A binder for this HTH TetR-type domain-containing protein faces a surface that mixes two kinds of chemistry. Lysine and arginine side chains offer charge and hydrogen bonds, while the tyrosine and proline rings among them offer nonpolar surface. All structures and outcomes described here are a model's predictions, and none is a laboratory measurement.

The target sequence is: MARPRSTAADHAILEATRAALVESGWSKLTMSDVAARAGVAKTTLYRRWPGRSELVVDAVAVLFDELELPDRGSLQTDVEGVVLSFARLLDRPETQTALMAVVAESTRDPALRGRIRTALVDRQKRLVLQGRARAQRRGEIPPDEDAQTAARNADLVFDVIAGAVVHRALVSAEKVDATWASTFSRLLIGGLGAVG

The starting minibinder, which serves as the first working design, is: HKSLSQRVLEEGKETFERDFKEFKADVKDDPSLSDDKKLKFAELFGGHMIKAFLEVLRERLEAAGLEADGDSAAATAEFKAMVQRHVDNYLN

Modelled complex:
């Protein structure tokens, strides 16, 4: 189910939420502090979000609305583009900190984990399916045998791309540059042929 | 030895109690809001909490390879009843 579109006022609130998360951490984050930072009444927040969990999830999720699925003419170069775009998002300190804070807290808060899955994964899966369909129209990969297999493969592709880029950029602390993106894309595409 | 649905229910109750305490302080204690507006915000809060609970329950069951059953239906009913009691008692 799609998340409602953000307005300019919502963007200011979500930015304030990320700032509060970075500066004060999850345990100290309150609706009152976010409202004060954003310059809005507390009731403005409660119209959209019941509490800090839903607010923080949306604050992180909206960053990934900036990801584009480029059409660069081939599956190889499309994957490279997505990898580089995601790496650029992670290069922003507030994105790193907010994402890692949410991930860390989700290990201790199952309700937050479920909210992250709904807000982030479903949207990104749709983008993967769009990219797959584009490659199929170009004749680069065969048509899907059935929708269930296509969905499972899209989930795996999402996991591999997201996991590799996050690990490279934030754990290994190495560059995600054009050369790495190209090599990674060849590995991923070769693997897709092997799993069918 | 609680079922998955019961564990999700208990986690949801804890989240609700935490968020309701903050909501109550922010909205009920605001002297600029009419009782009608306070009640409308309480109903909206309750609706959001129920929606979030159902999404989490669905996700947890799917991740475990389980389908909705009598335990999940009972957990849902109990969560909804708890939310409704808090909303009904909000202004009293």
């Amino acid at each position: 189910m799609a998340r409602p579109r953000s307005t300019a006022a919502d963007h200011a609130i979500l930015e304030a939420t990320r700032a509060a998360l970075v500066e004060s951490g999850w345990s100290k984050l309150t609706m009152s502090d976010v409202a004060a930072r954003a310059g809005v009444a507390k009731t403005t927040l409660y119209r959209r979000w019941p509490g800090r969990s839903e607010l923080v999830v949306d604050a992180v999720a909206v960053l990934f609305d900036e990801l584009e699925l480029p059409d660069r003419g081939s599956l190889q170069t499309d994957v490279e583009g997505v990898v580089l775009s995601f790496a650029r998002l992670l290069d922003r300190p507030e994105t790193q900190t907010a994402l890692m804070a949410v991930v860390a807290e989700s290990t201790r808060d199952p309700a937050l984990r479920g909210r992250i899955r709904t807000a982030l994964v479903d949207r990104q899966k749709r983008l993967v399916l769009q990219g797959r369909a584009r490659a199929q129209r170009r004749g680069e990969i065969p048509p899907d045998e059935d929708a269930q297999t296509a969905a499972r493969n899209a989930d795996l592709v999402f996991d591999v791309i997201a996991g590799a880029v996050v690990h490279r950029a934030l754990v290994s602390a190495e560059k995600v540059d054009a050369t790495w993106a190209s090599t990674f894309s060849r590995l991923l595409i070769g693997g897709l042929g092997a799993v069918g | 030895h609680k079922s998955l649905s019961q564990r999700v229910l208990e986690e949801g109750k804890e989240t609700f109690e935490r968020d309701f305490k903050e909501f109550k302080a922010d909205v009920k204690d605001d002297p600029s809001l009419s009782d009608d507006k306070k009640l409308k915000f309480a109903e909206l809060f309750g609706g959001h909490m129920i929606k979030a609970f159902l999404e989490v329950l669905r996700e947890r069951l799917e991740a475990a390879g389980l389908e909705a059953d009598g335990d999940s239906a009972a957990a849902t009913a109990e969560f909804k009843a708890m939310v409704q009691r808090h909303v009904d008692n909000y202004l009293n």

Each mutant is built from the working design and compared with it. In the first, binding with aspartate 26 to asparagine and glutamate 59 to aspartate is predicted to worsen sharply. On the binder's first helix, Asp26 forms a salt bridge with target Lys42 and hydrogen bonds with target Ser32 and Tyr46, whereas binder Glu59 has no steady contact. The mutant finds no reliable pose, plausibly because a neutral amide cannot replace that charge, although the changes are not separated.

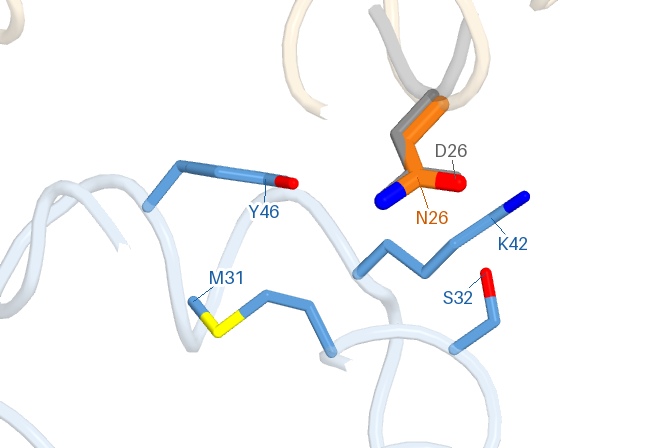
Aspartate 26 to asparagine, overlaid on the earlier pose near target Ser32, Lys42 and Tyr46, with the old side chain gray, the new one orange and target residues blue. These views use one predicted model apiece and draw its polar contacts as dashes; a bond that most other predictions lack is treated as absent in the text.

When glutamate 22 to aspartate and alanine 68 to glycine enter the binder, predicted affinity falls steeply. Glu22 of the first helix lies against target Thr30 and Met31, hydrogen bonding to the latter's backbone, while the binder's loop residue Ala68 makes no lasting contact. No dependable complex emerges, perhaps because aspartate has a shorter reach or glycine loosens the loop.

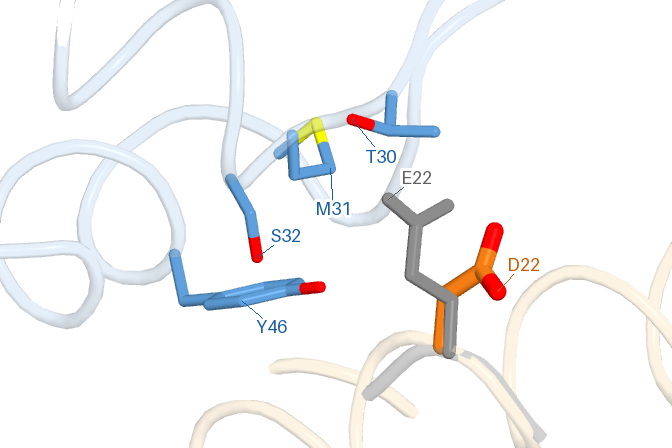
Glutamate 22 to aspartate, overlaid on the earlier pose near target Thr30 and Met31.

Under methionine 49 to leucine and arginine 60 to histidine, both in the second helix, the modelled interaction is strongly disfavoured. Met49 rests on target Pro50, and binder Arg60 has no regular partner. Branched leucine may fit less easily than flexible methionine, but the mutant's placement is too uncertain to tell.

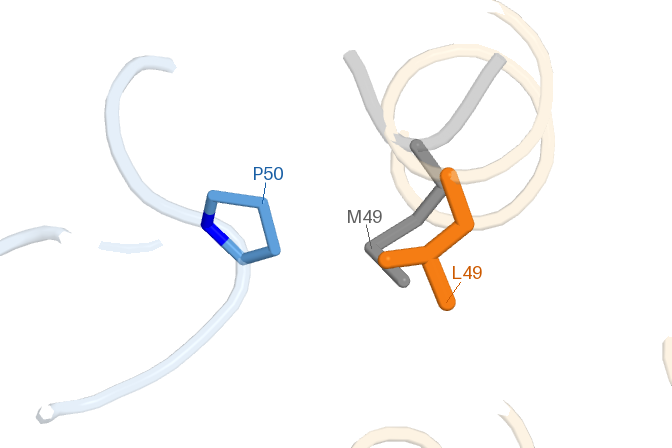
Methionine 49 to leucine, beside target Pro50.

Swapping arginine 18 to leucine and leucine 44 to valine is expected to leave a much weaker binder. Arg18 hydrogen bonds to target Ser53, despite the like charge of target Arg52 nearby, and Leu44 leans on target Arg47. Losing a hydrogen bond donor and shortening a nonpolar side chain could each explain why no convincing pose remains.

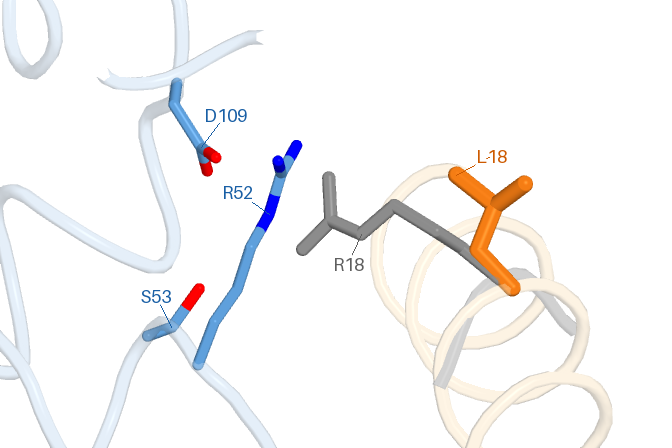
Arginine 18 to leucine, overlaid on the earlier pose near target Arg52 and Ser53.

For lysine 2 to leucine and aspartate 19 to serine, predicted binding is up, and this mutant becomes the working design. Position 2 makes no steady contact in either form, and serine gives up the aspartate's contact with target Gly51. The pose shifts: binder Arg18 leaves target Ser53 to lie along target Arg108 and hydrogen bond to its backbone, and binder Glu22 releases target Met31. The benefit may come from this repositioning, though neither change can be credited alone.

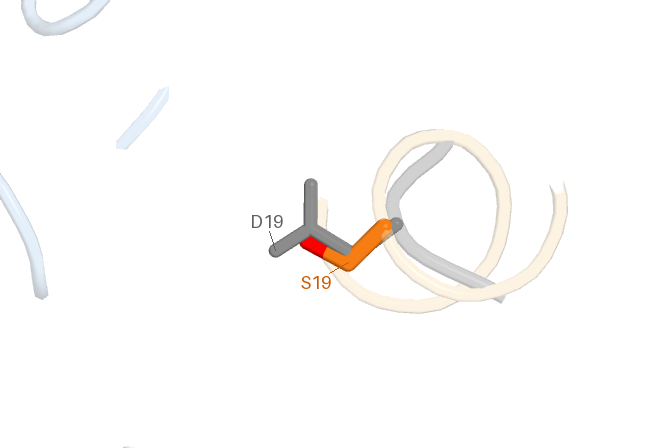
Aspartate 19 to serine, with the old binder overlaid on the new pose and no target residue close enough to draw.

Once threonine 15 to isoleucine and methionine 49 to valine are made, the computed interaction is severely undermined. Thr15 only grazes the target from Arg108 to Pro110, and Met49 now just brushes target Pro50. Such light contacts do little to explain the loss of a reliable pose.

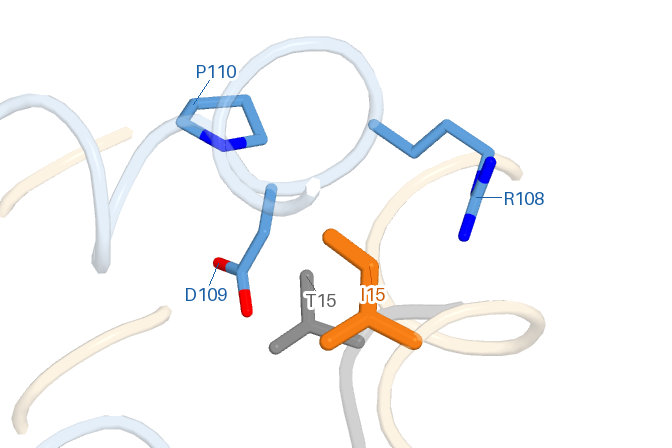
Threonine 15 to isoleucine, beside target Arg108, Asp109 and Pro110.

Binding with glutamate 59 to tyrosine is predicted to worsen. In the shifted pose, this second-helix glutamate forms a salt bridge with target Arg117. Tyrosine still lies against the arginine, but ring contact appears to be a poor substitute for complementary charge.

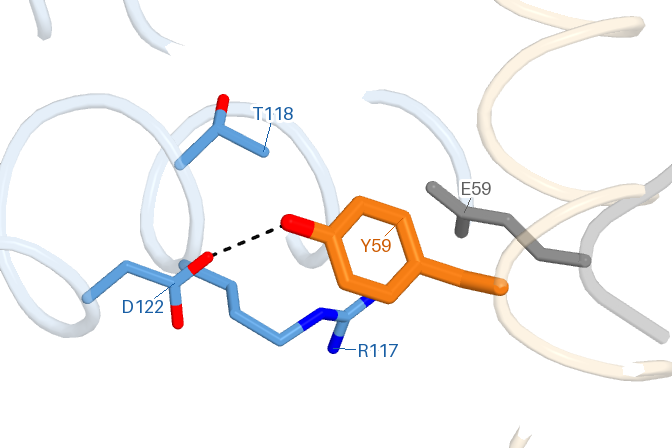
Glutamate 59 to tyrosine, beside target Arg117.

When phenylalanine 41 to histidine and phenylalanine 45 to valine are put into the second helix, modelled affinity falls. Phe41 sits against target Lys42 and Thr43, whereas histidine hydrogen bonds to Thr43 and touches target Tyr46. Val45 keeps the contact with target Pro50 and adds Tyr46. These new contacts may not repay the loss of two large hydrophobic rings.

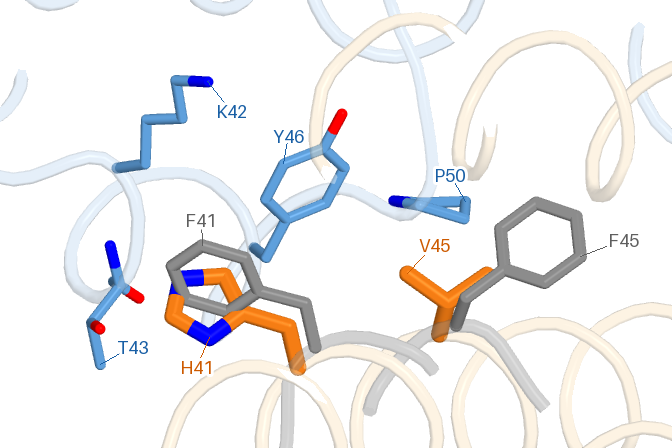
Phenylalanine 41 to histidine and phenylalanine 45 to valine, among target Lys42, Thr43, Tyr46 and Pro50.

Under threonine 15 to lysine, the interaction is predicted to be disfavoured. Lysine replaces a glancing contact with salt bridges to target Glu54 and Asp109, but binder Leu44 loses touch with target Tyr46. Exposed ion pairs compete with water, and these may be worth less than the packing lost elsewhere.

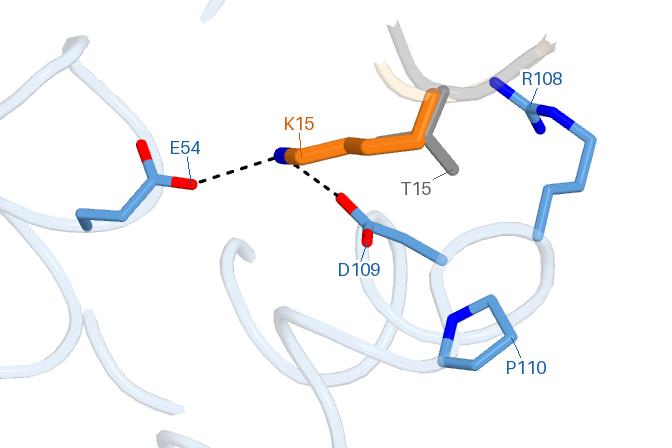
Threonine 15 to lysine, beside target Glu54 and Asp109.

Swapping phenylalanine 45 to leucine and arginine 60 to proline gives a far weaker predicted binder. Leucine still meets target Pro50, while position 60 loses a faint contact with target Pro110. Proline lacks a backbone NH and may distort the second helix, although the smaller side chain at 45 could also contribute.

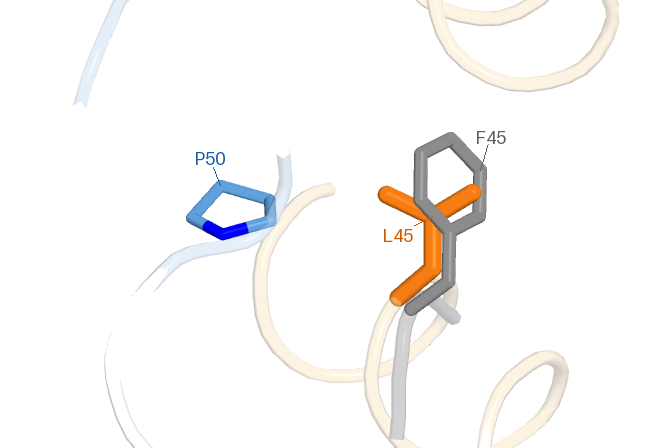
Phenylalanine 45 to leucine, beside target Pro50.

For glutamate 11 to tryptophan and phenylalanine 41 to serine, computed binding is down by a wide margin. Tryptophan extends the first helix's contact from target Pro110 to Ala111, while serine leaves target Lys42 and scarcely reaches Thr43. Binder Arg60 also approaches target Arg113, a possible repulsion, but the cost cannot be assigned to either change.

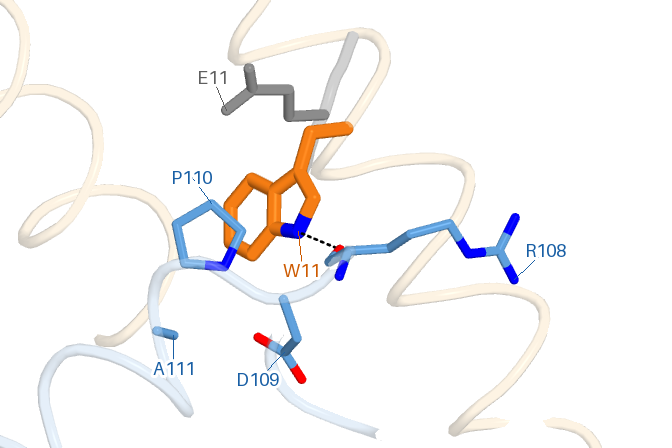
Glutamate 11 to tryptophan, beside target Pro110 and Ala111.

Once phenylalanine 45 to tyrosine is made, the modelled interaction is badly undermined. Both rings rest on target Pro50, so the contacts offer little explanation. The added hydroxyl may be hard to accommodate in a spot that, judging also from the valine and leucine mutants, suits a large nonpolar ring.

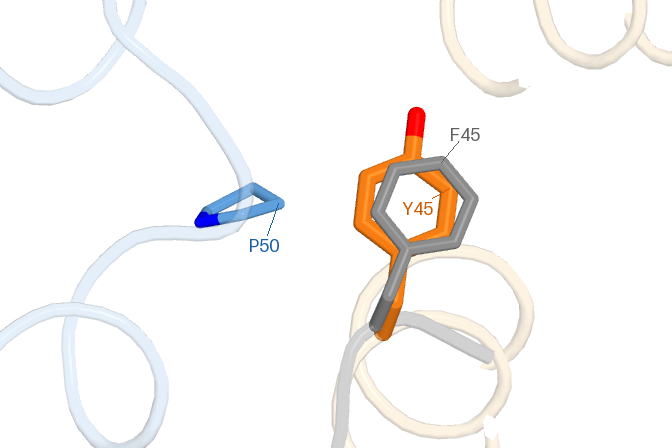
Phenylalanine 45 to tyrosine, beside target Pro50.

Binding with valine 27 to alanine and valine 56 to isoleucine is expected to worsen greatly. Val27 of the first helix touches target Tyr46, and Val56 of the second fits against target Pro110 and Ala111. The mutant has no trustworthy pose, which could reflect a gap at the first patch or crowding at the second.

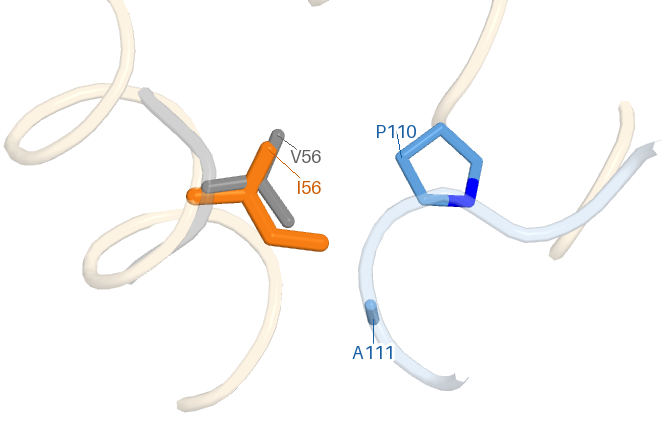
Valine 56 to isoleucine, overlaid on the earlier pose near target Pro110 and Ala111.

When phenylalanine 41 to alanine is put into the binder, predicted affinity rises, and the change is carried forward. Position 41 trades target Lys42 and Thr43 for Tyr46, and binder Asp26 gains packing against Lys42. A compact, helix-favouring methyl group may let the surfaces settle together. The ring is apparently dispensable, so the earlier histidine and serine mutants may have suffered from polarity here or from their accompanying changes.

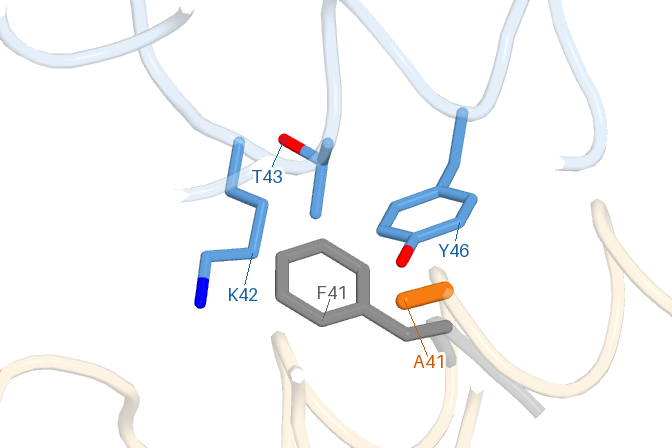
Phenylalanine 41 to alanine, beside target Lys42, Thr43 and Tyr46.

Under phenylalanine 23 to valine and leucine 44 to tyrosine, the computed interaction is disfavoured. Phe23 lies against target Tyr46, which valine only skims, while Tyr44 retains leucine's contacts with target Tyr46 and Arg47. Binder Asp26 also loses its contact with target Met31 and its hydrogen bond to the Ser32 backbone, suggesting that this cluster loosens.

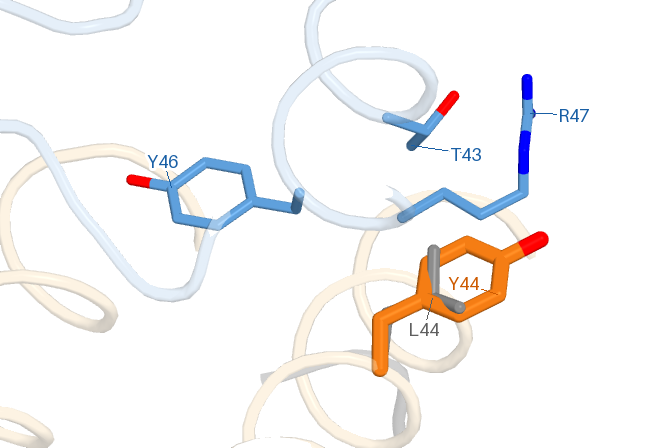
Leucine 44 to tyrosine, beside target Tyr46 and Arg47.

Swapping lysine 40 to glutamate and tyrosine 90 to phenylalanine is expected to leave a stronger binder, which becomes the working design. Lys40 of the second helix hardly reaches target Thr43, whereas glutamate forms a salt bridge with target Arg47. Position 90, in the third helix, makes no steady contact either way, and binder Asp26 loses touch with target Met31. Reversing the charge beside a basic surface is the likelier cause, though it is not tested alone.

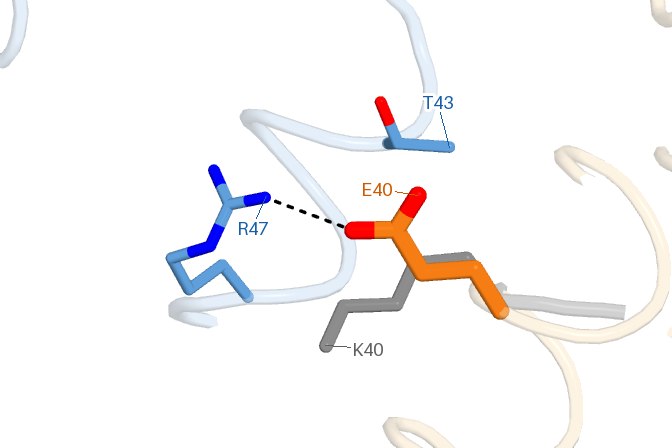
Lysine 40 to glutamate, beside target Thr43 and Arg47.

For aspartate 30 to asparagine, predicted binding is sharply down. This loop aspartate forms a salt bridge with target Lys42, and the mutant cannot be placed with any confidence. Because asparagine is nearly the same size, the missing charge is the probable cause.

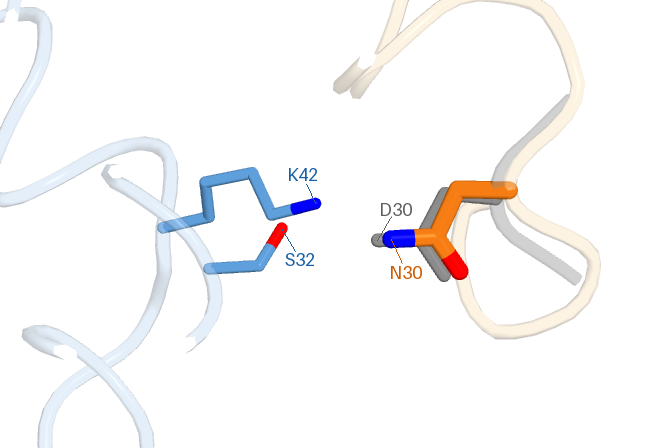
Aspartate 30 to asparagine, overlaid on the earlier pose near target Ser32 and Lys42.

The best design overall carries lysine 2 to leucine, aspartate 19 to serine, lysine 40 to glutamate, phenylalanine 41 to alanine and tyrosine 90 to phenylalanine. It is predicted to bind far better than the starting design, through a confidently modelled interface.

Its sequence is: HLSLSQRVLEEGKETFERSFKEFKADVKDDPSLSDDKKLEAAELFGGHMIKAFLEVLRERLEAAGLEADGDSAAATAEFKAMVQRHVDNFLN

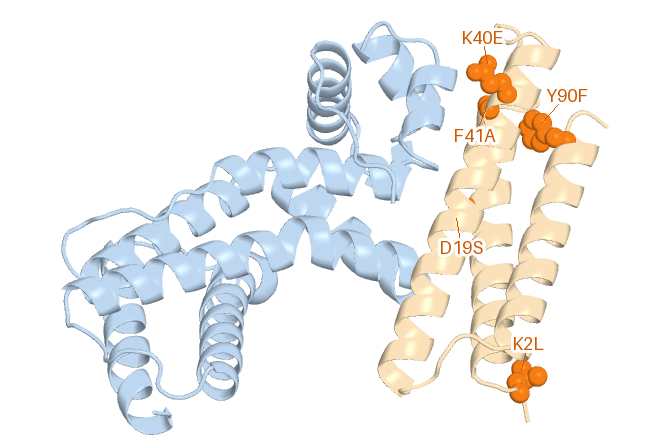
The final complex, with the target pale blue, the binder pale orange and the side chains that differ from the start as orange spheres.

The predictions favour a binder that meets this target's basic residues with carboxylates: Asp26 and Asp30 at target Lys42, Glu40 at target Arg47, Glu22 at target Arg52 and Glu59 at target Arg117. Single changes support the need for charge at 30 and 59. Between these ion pairs, the favoured packing is nonpolar, with binder Phe23, Val27 and Leu44 on target Tyr46, binder Phe45 on target Pro50, and binder Val56 on target Pro110 and Ala111, while a small alanine suits position 41. Binder Thr15, Arg18 and His48 add hydrogen bonds to the target's backbone. The predictions argue against neutralising the acids at 30 or 59, adding a hydroxyl at 45 or placing lysine at 15 and, less certainly, against trimming the side chains around target Tyr46 or putting proline in the second helix.